# Redesigning a minibinder for a MazF family protein

The target is a protein annotated as a MazF family transcriptional regulator.

Target sequence: MRVVCFYSSNRCQKFGMTRGKTCMNYNRGDIVILPFPFVTRQGAQQKARPALIVSDHSIARRFSDAILVGITSRVPDKLVETEYVIATETPEFRQSGLAKSSVVRCEYAMTIPHDVIAYKLGALPTATMTRIDQKLKTSLGLA

The starting binder is a helical miniprotein of 63 residues: DDDDDDDRDYYLFYMLVQRLRRAAAEGGSKEALRRVFEELAKEMKSEQMREIAKRELEKIINA

A model of the two together, with the target as the first chain:
């Protein structure tokens, strides 16, 4: 059996076979699914949440990870300055792979290894990411 | 601790993809893979999520 990686990243192998590593390329603007454990009376449970990759992967990183911001389908009555709505009627929603209208919470940031990311649902267009950049700058106190 | 019903489609999608990948790795037939898909996909409310899941099934079956 042959395991094939995408050679654009060239992380898995040089001559022939990979060693069982998954070669996944994730980029800024990608909407991804993360498994997310939580605890109930019956013990630990797992759910899945969408998140947006905001790190620039054209720049070398010490580890194979990404910076993401959380996405929720709970649209509040009032948005705070660090939130961006992806509405179902928009072209950006149709590219996103999201289930319904959602809010990108730019104040809810995390660093996650690439191999924790379960699936790429879609991506946001560049124009949308430019708008989200303003929310990120606000969240981080940047000009 | 999430009481948002909309997370259910993402959870169903995640479970569907994981079960399809596992069944394929264990040598499951095309019919077994389609049955897994049909059982979980019909519970999804989002058309977009069902379309994405169907594309993943087709990739696995045709690999």
């Amino acid at each position: 059996m042959r395991v094939v990686c995408f050679y654009s990243s060239n992380r898995c192998q040089k001559f022939g076979m990979t060693r069982g590593k998954t070669c996944m390329n994730y980029n800024r603007g990608d909407i991804v699914i993360l498994p997310f454990p939580f605890v109930t009376r019956q013990g630990a449970q797992q759910k899945a949440r969408p998140a947006l990759i905001v790190s620039d992967h054209s720049i070398a990183r010490r580890f194979s990870d990404a910076i993401l911001v959380g996405i929720t389908s709970r649209v509040p009555d009032k948005l705070v300055e660090t939130e961006y709505v992806i509405a179902t009627e928009t072209p950006e929603f149709r590219q996103s792979g999201l289930a319904k209208s959602s809010v990108v919470r730019c104040e809810y940031a995390m660093t996650i290894p690439h191999d924790v990311i379960a699936y790429k649902l879609g991506a946001l267009p560049t124009a949308t990411m430019t708008r989200i950049d303003q929310k990120l700058k606000t969240s981080l106190g940047l000009a | 601790d999430d009481d948002d019903d909309d997370d259910r489609d993402y959870y169903l999608f995640y479970m569907l993809v994981q079960r399809l990948r596992r069944a394929a790795a264990e040598g499951g037939s095309k019919e077994a893979l389609r049955r897994v898909f049909e059982e979980l996909a019909k519970e999804m409310k989002s058309e977009q999520m069902r379309e994405i899941a169907k594309r993943e099934l087709e990739k696995i079956i045709n690999a």

The site spans target strands bearing Ile33, Pro35, Ala48, Tyr119 and Leu121, along with nearby loops around target Arg74 and Ala99. The binder meets it mainly with its first and third helices. Every structure and outcome here is computed, and none is measured.

Each mutant is built on the incumbent, the best design so far, and compared with it. Residues belong to the binder unless marked as the target's.

## Leu40→Phe + Gln48→Arg + Ile52→Leu

Gln48 hydrogen-bonds to the backbone of target Phe93 and Leu98, Ile52 rests against target Gly97 and Tyr119, and Leu40 makes no lasting contact. Should we worry about changing them?

Yes, binding is predicted to worsen. Arg48 keeps only the bond to target Leu98, Leu52 leaves target Gly97, and Ser46 lets go of target Ala99. The fit along this loop probably suffers.

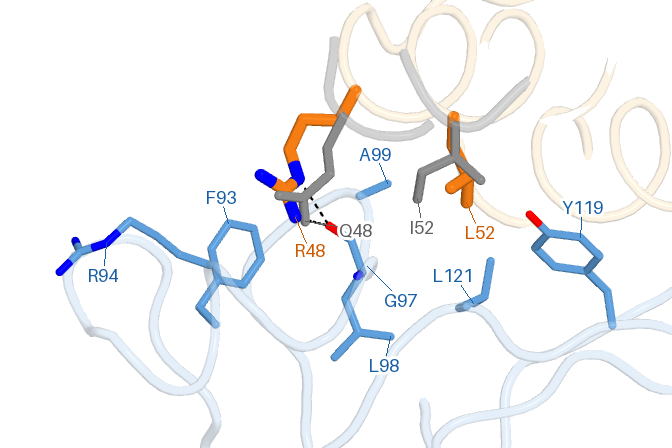
Gln48→Arg + Ile52→Leu near target Phe93, Leu98 and Tyr119, with old side chains gray, new ones orange and target residues blue. The close-ups each come from a single predicted structure, whose polar contacts are dashed; the description keeps to bonds found in a majority of the models.

## Asp1→Thr + Tyr11→Arg + Met49→Trp

Tyr11 lies against target Gln46 and Lys47, Met49 against target Ala99 and Leu121, and Asp1 is free. Does this mutant hold on as well?

No, it is predicted to hold far less well, with no reliable placement on the target. Tryptophan may be too bulky for methionine's spot, though its effect isn't isolated.

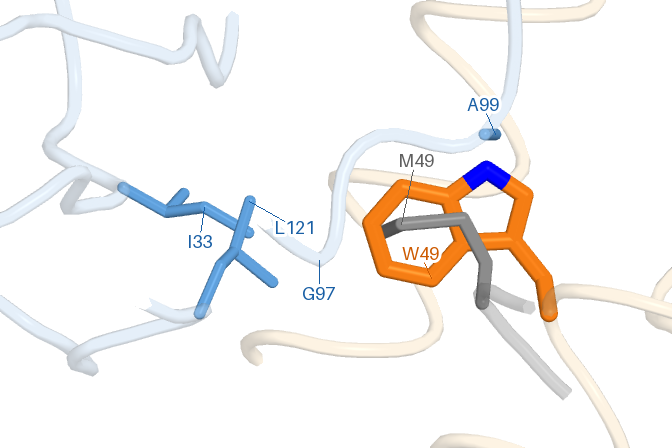
Met49→Trp beside target Ile33, Ala99 and Leu121.

## Phe13→Met + Gln48→Asn

Phe13 covers target Tyr119 and Leu121, while Gln48 reaches the target's backbone. Does this mutant bind the target more firmly?

No, far less firmly in the prediction, which finds no dependable complex. Losing a ring and shortening an amide side chain could both contribute.

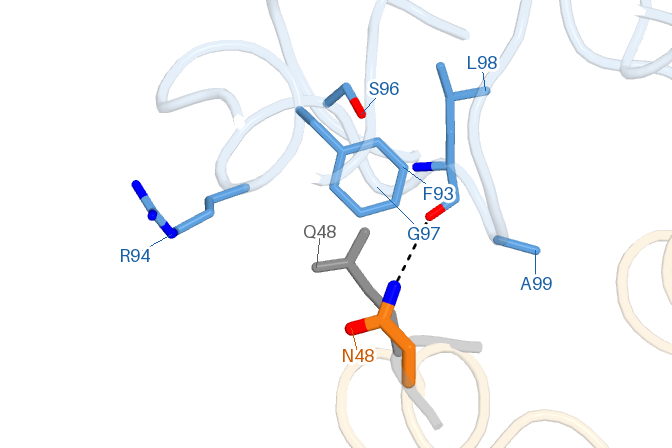
Gln48→Asn near target Phe93, Gly97 and Leu98.

## Asp3→Leu + Tyr11→Glu

Asp3, in the N-terminal tail, forms a salt bridge with target Arg74, and Tyr11 leans on target Gln46 and Lys47. Is this mutant a weaker or stronger partner?

Stronger, the prediction suggests, and it becomes the incumbent. Leu3 has no lasting contact, but Glu11 meets target Lys47 and hydrogen-bonds to the backbone of target Ala48. An acid plausibly suits that positively charged neighborhood.

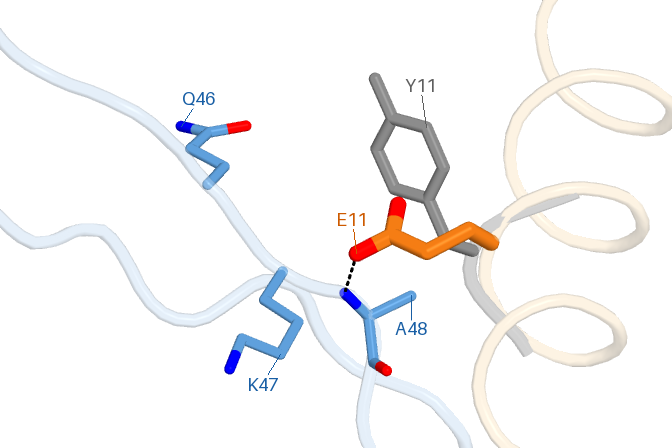
Tyr11→Glu beside target Gln46, Lys47 and Ala48.

## Phe13→Met + Leu20→Phe

Phe13 now touches target Ile33, Tyr119 and Leu121, while Leu20 is off the interface. How do these changes affect binding?

The predicted effect is strongly negative. The binder shifts, Met13 retains only target Tyr119, and Phe20 finds no partner. The earlier mutant carrying Met13 also fares badly, suggesting this hydrophobic patch prefers a broad ring.

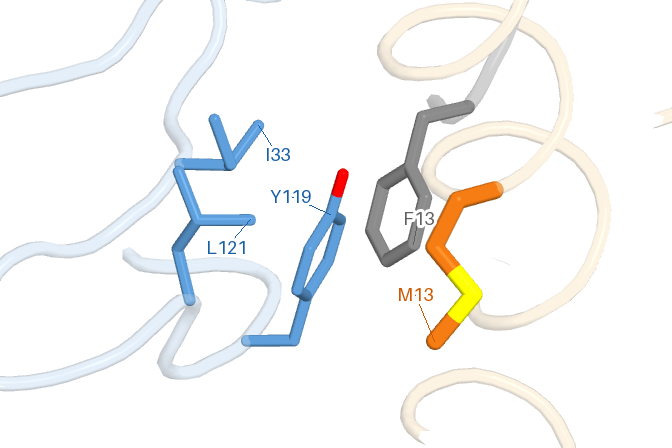
Phe13→Met beside target Ile33, Tyr119 and Leu121.

## Asp2→Pro + Met49→Leu

Asp2 grazes target Arg74, and Met49 sits on target Ala99 and Leu121. Might this mutant bind more poorly?

No, predicted binding is similar, and the incumbent stays. Pro2 reaches target Arg105 and Tyr108. Leu49 keeps methionine's contacts, presumably because it is also hydrophobic and similar in size.

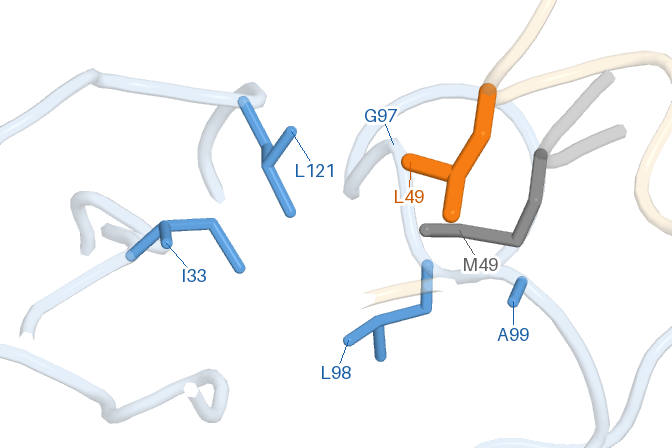
Met49→Leu beside target Ala99 and Leu121.

## Asp4→His + Asp7→Glu + Tyr14→Phe

Tyr14 nestles against target Pro35, Ala48 and Ala118, Asp7 brushes target Ser73, and Asp4 is unengaged. Is there cause for concern?

Yes, weaker binding is predicted. Phe14 keeps the ring's contacts, His4 and Glu7 make no steady ones, and Ser46 loses its hydrogen bond to target Ala99. The contacts don't reveal which change is responsible.

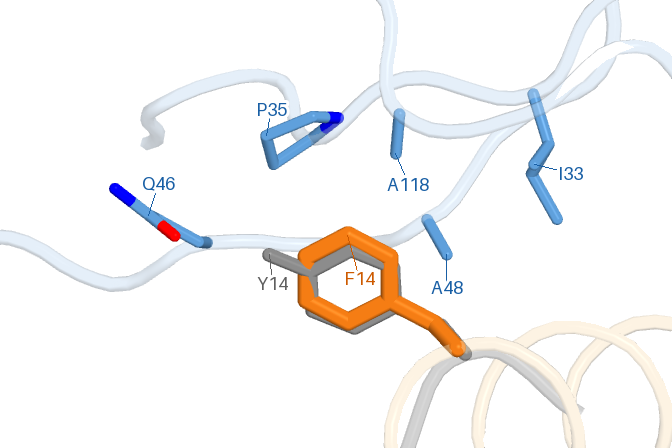
Tyr14→Phe among target Pro35, Ala48 and Ala118.

## Asp1→Asn + Asp6→Gly + Met49→Arg

Asp1 skims target Arg74, Asp6 has no stable partner, and Met49 covers target Ala99 and Leu121. Is the grip as good after these changes?

No, the modelled grip is much weaker. The binder moves, Asn1 bonds to target Tyr108, and Arg49 trades hydrophobic packing for a bond to target Gly97's backbone. Charge probably suits this patch poorly, and glycine may loosen the first helix.

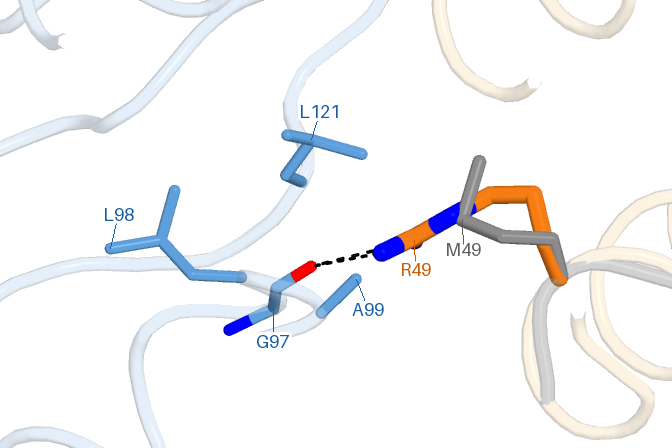
Met49→Arg near target Gly97, Ala99 and Leu121, with the old binder laid onto the new pose.

## Glu11→Tyr + Leu16→Met

Glu11 touches target Lys47 and bonds to target Ala48, while Leu16 makes no regular contact. Do these changes tighten the hold?

No, it is predicted to loosen. Tyr11 only grazes target Ala48, without the backbone bond. Since Met16 stays off the interface, this supports a role for Glu11 without proving it.

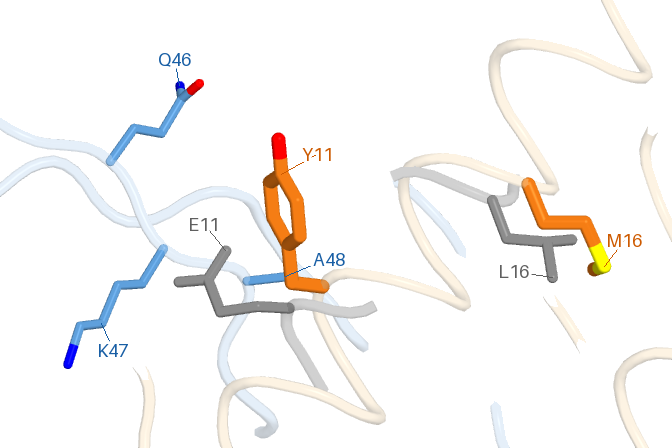
Glu11→Tyr + Leu16→Met with target Gln46, Lys47 and Ala48.

## Tyr10→Phe + Tyr14→Trp + Glu56→Val

Tyr10 contacts target Ile33 and Pro50 and bonds to target Ala99's backbone. Tyr14 lies on target Pro35, and Glu56 bonds to target Tyr119. Does replacing them make a weaker or stronger partner?

Much weaker, by prediction, with no convincing docked arrangement. Removing hydrogen-bonding groups while enlarging a ring offers several possible causes.

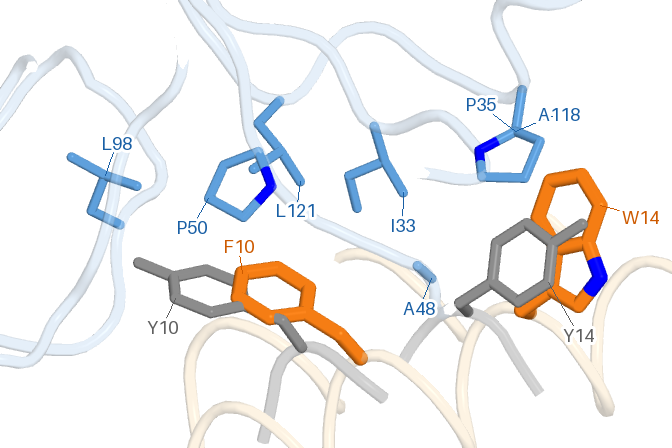
Tyr10→Phe + Tyr14→Trp near target Ile33, Pro35 and Pro50.

## Asp6→Ala + Asp7→Glu + Val17→Ile

Along the first helix, Asp6 is unengaged, Asp7 brushes target Ser73, and Val17 meets target Tyr119. What is the impact here?

It is predicted to be positive, making this the new incumbent. The binder shifts, Ala6 rests on target Lys100, Glu7 forms a salt bridge with target Arg74, and Ile17 keeps target Tyr119. In the tail, Asp2 engages target Arg74, and Asp4 engages target Ser73 and Lys100. Glutamate's longer reach may help, but Glu7 finds no partner in an earlier mutant, so context seems to matter.

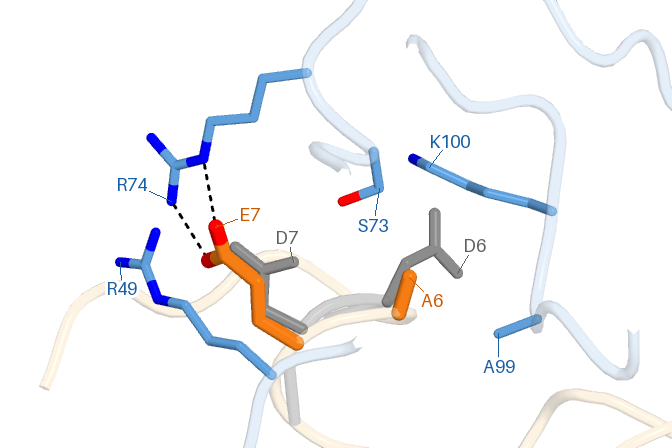
Asp6→Ala + Asp7→Glu near target Ser73, Arg74 and Lys100.

## Ala6→Leu + Arg21→Lys

Ala6 touches target Lys100, and Arg21 bonds to target Ala118's backbone. Should we expect poorer binding?

Yes, far poorer binding is expected. Both replacements keep those contacts, but the binder shifts and the bonds from Asp2 and Asp4 disappear. Leucine's bulk may displace the tail.

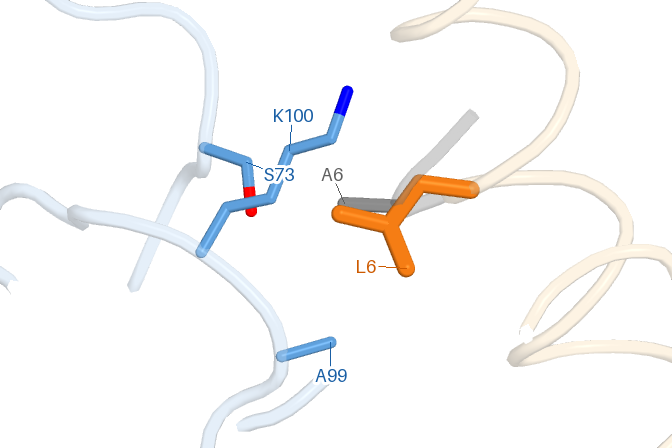
Ala6→Leu near target Ser73, Ala99 and Lys100.

## Glu7→Gln + Tyr14→Leu + Glu56→Tyr

Glu7 pairs with target Arg74, Tyr14 spans target Pro35, Ala48 and Ala118, and Glu56 bonds to target Tyr119. Could these changes wreck binding?

Yes, it is predicted to worsen sharply. In a shifted complex, Gln7 swaps the salt bridge for target Lys47 and Ala48, Leu14 misses target Ala118, and Tyr56 touches target Tyr119 without bonding. These losses probably add up.

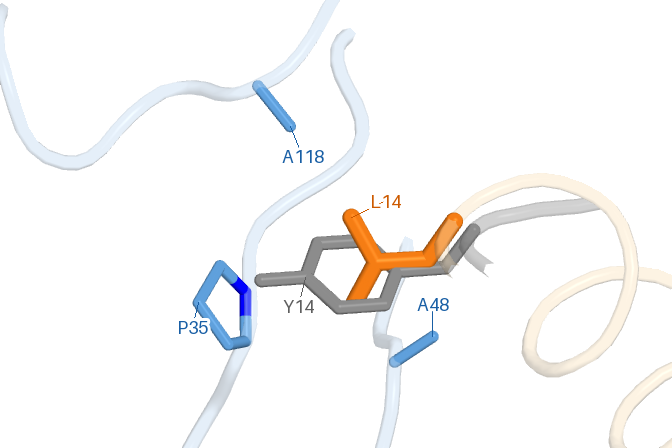
Tyr14→Leu among target Pro35, Ala48 and Ala118.

## Leu3→Phe + Ala6→Arg + Met49→Val

Leu3 skims target Lys47 and Arg74, Ala6 meets target Lys100, and Met49 covers target Ala99 and Leu121. Does this mutant keep its hold?

No, the computed hold is far weaker, and its placement is uncertain. Arg6 might repel target Lys100, and valine may be too short to replace methionine.

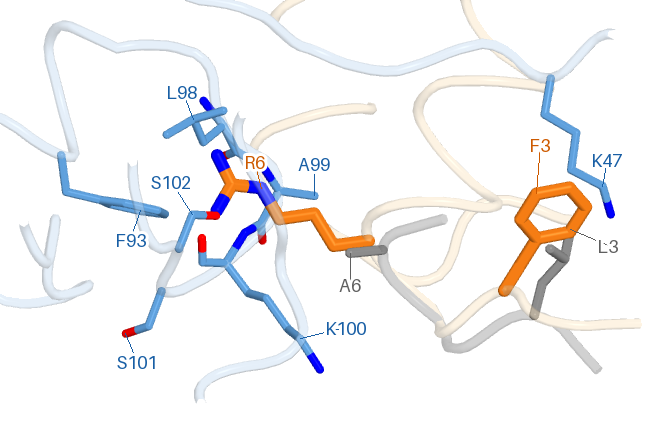
Leu3→Phe + Ala6→Arg near target Lys47 and Lys100, with the mutant laid onto the earlier pose.

## Asp2→Pro + Ala24→Glu + Arg35→Ala

Asp2 makes a backbone hydrogen bond with target Arg74, while Ala24 and Arg35 lie off the interface. Is the target now held more firmly?

No, about as firmly in the model, so the incumbent stays. Pro2 preserves the bond, which apparently doesn't require aspartate. Glu24 and Ala35 stay clear, and Met49 slips off target Leu121.

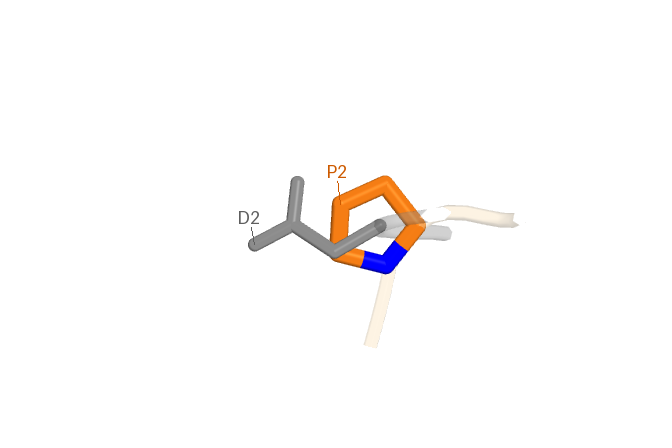
Asp2→Pro, with no target residue close enough to draw.

## Ala24→Glu + Lys59→Arg

Neither Ala24 in the first helix nor Lys59 in the third steadily touches the target. Is this mutant weaker or stronger?

Apparently neither, going by the prediction, and it isn't carried forward. Met49 again loses target Leu121, but both new residues remain off the interface, which likely explains the tie.

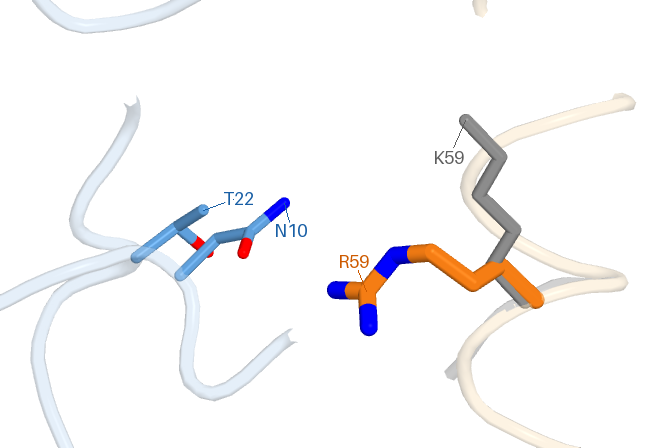
Lys59→Arg with target Asn10 and Thr22, the old binder laid onto the new pose.

## Tyr10→Lys + Glu56→Ile

Tyr10, in the first helix, sits among target Ile33, Pro50 and Ala99 and bonds to the backbone of the last. Glu56, in the third helix, hydrogen-bonds to target Tyr119. What do these changes do to binding?

The predicted impact is strongly negative, and the complex is too uncertain to show any new contacts. A charged lysine probably suits tyrosine's hydrophobic surroundings poorly, and isoleucine's side chain cannot form glutamate's hydrogen bond. Either change, or both, could be responsible.

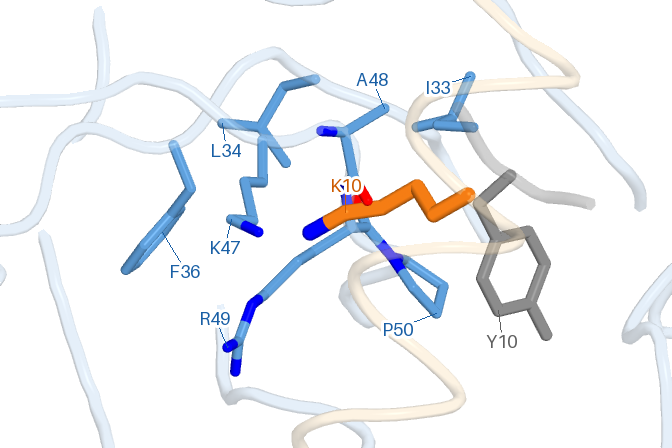
Tyr10→Lys near target Ile33, Ala48 and Pro50, with the mutant laid onto the earlier pose.

## What this target wants

The best design carries Asp3→Leu + Asp6→Ala + Asp7→Glu + Tyr11→Glu + Val17→Ile and is predicted to bind far better than the start.

Final sequence: DDLDDAERDYELFYMLIQRLRRAAAEGGSKEALRRVFEELAKEMKSEQMREIAKRELEKIINA

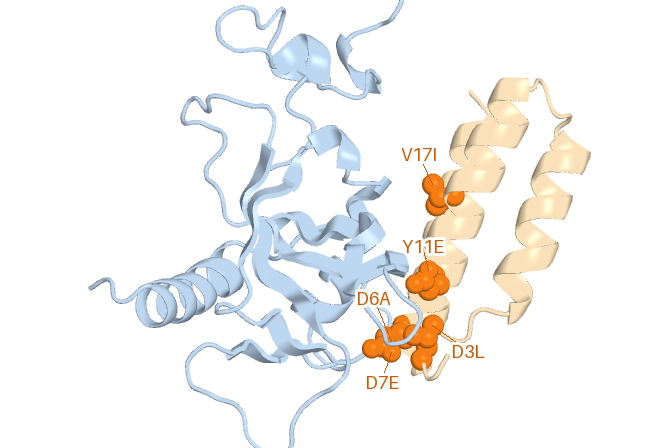
The final complex, with the target pale blue, the binder pale orange and changed side chains as orange spheres.

The predictions favor an aromatic face on the first helix: Tyr10 against target Ile33, Pro50 and Ala99, Phe13 on target Tyr119 and Leu121, and Tyr14 on target Pro35 and Ala118. Medium hydrophobic side chains complete this core, with isoleucine at 17 and 52 and methionine or leucine at 49.

Around it, they favor hydrogen bonds to the target's backbone from Glu11, Arg21, Ser46 and Gln48, and to target Tyr119 from Glu56. Acidic Asp4 and Glu7 complement target Lys100 and Arg74, with a small alanine at 6.

They disfavor replacing the three aromatic residues, putting bulk at 6, placing charged, very large or short side chains at 49, and disturbing the hydrogen bonds at 48 and 56. Because every mutant combines changes, each of these preferences remains an inference.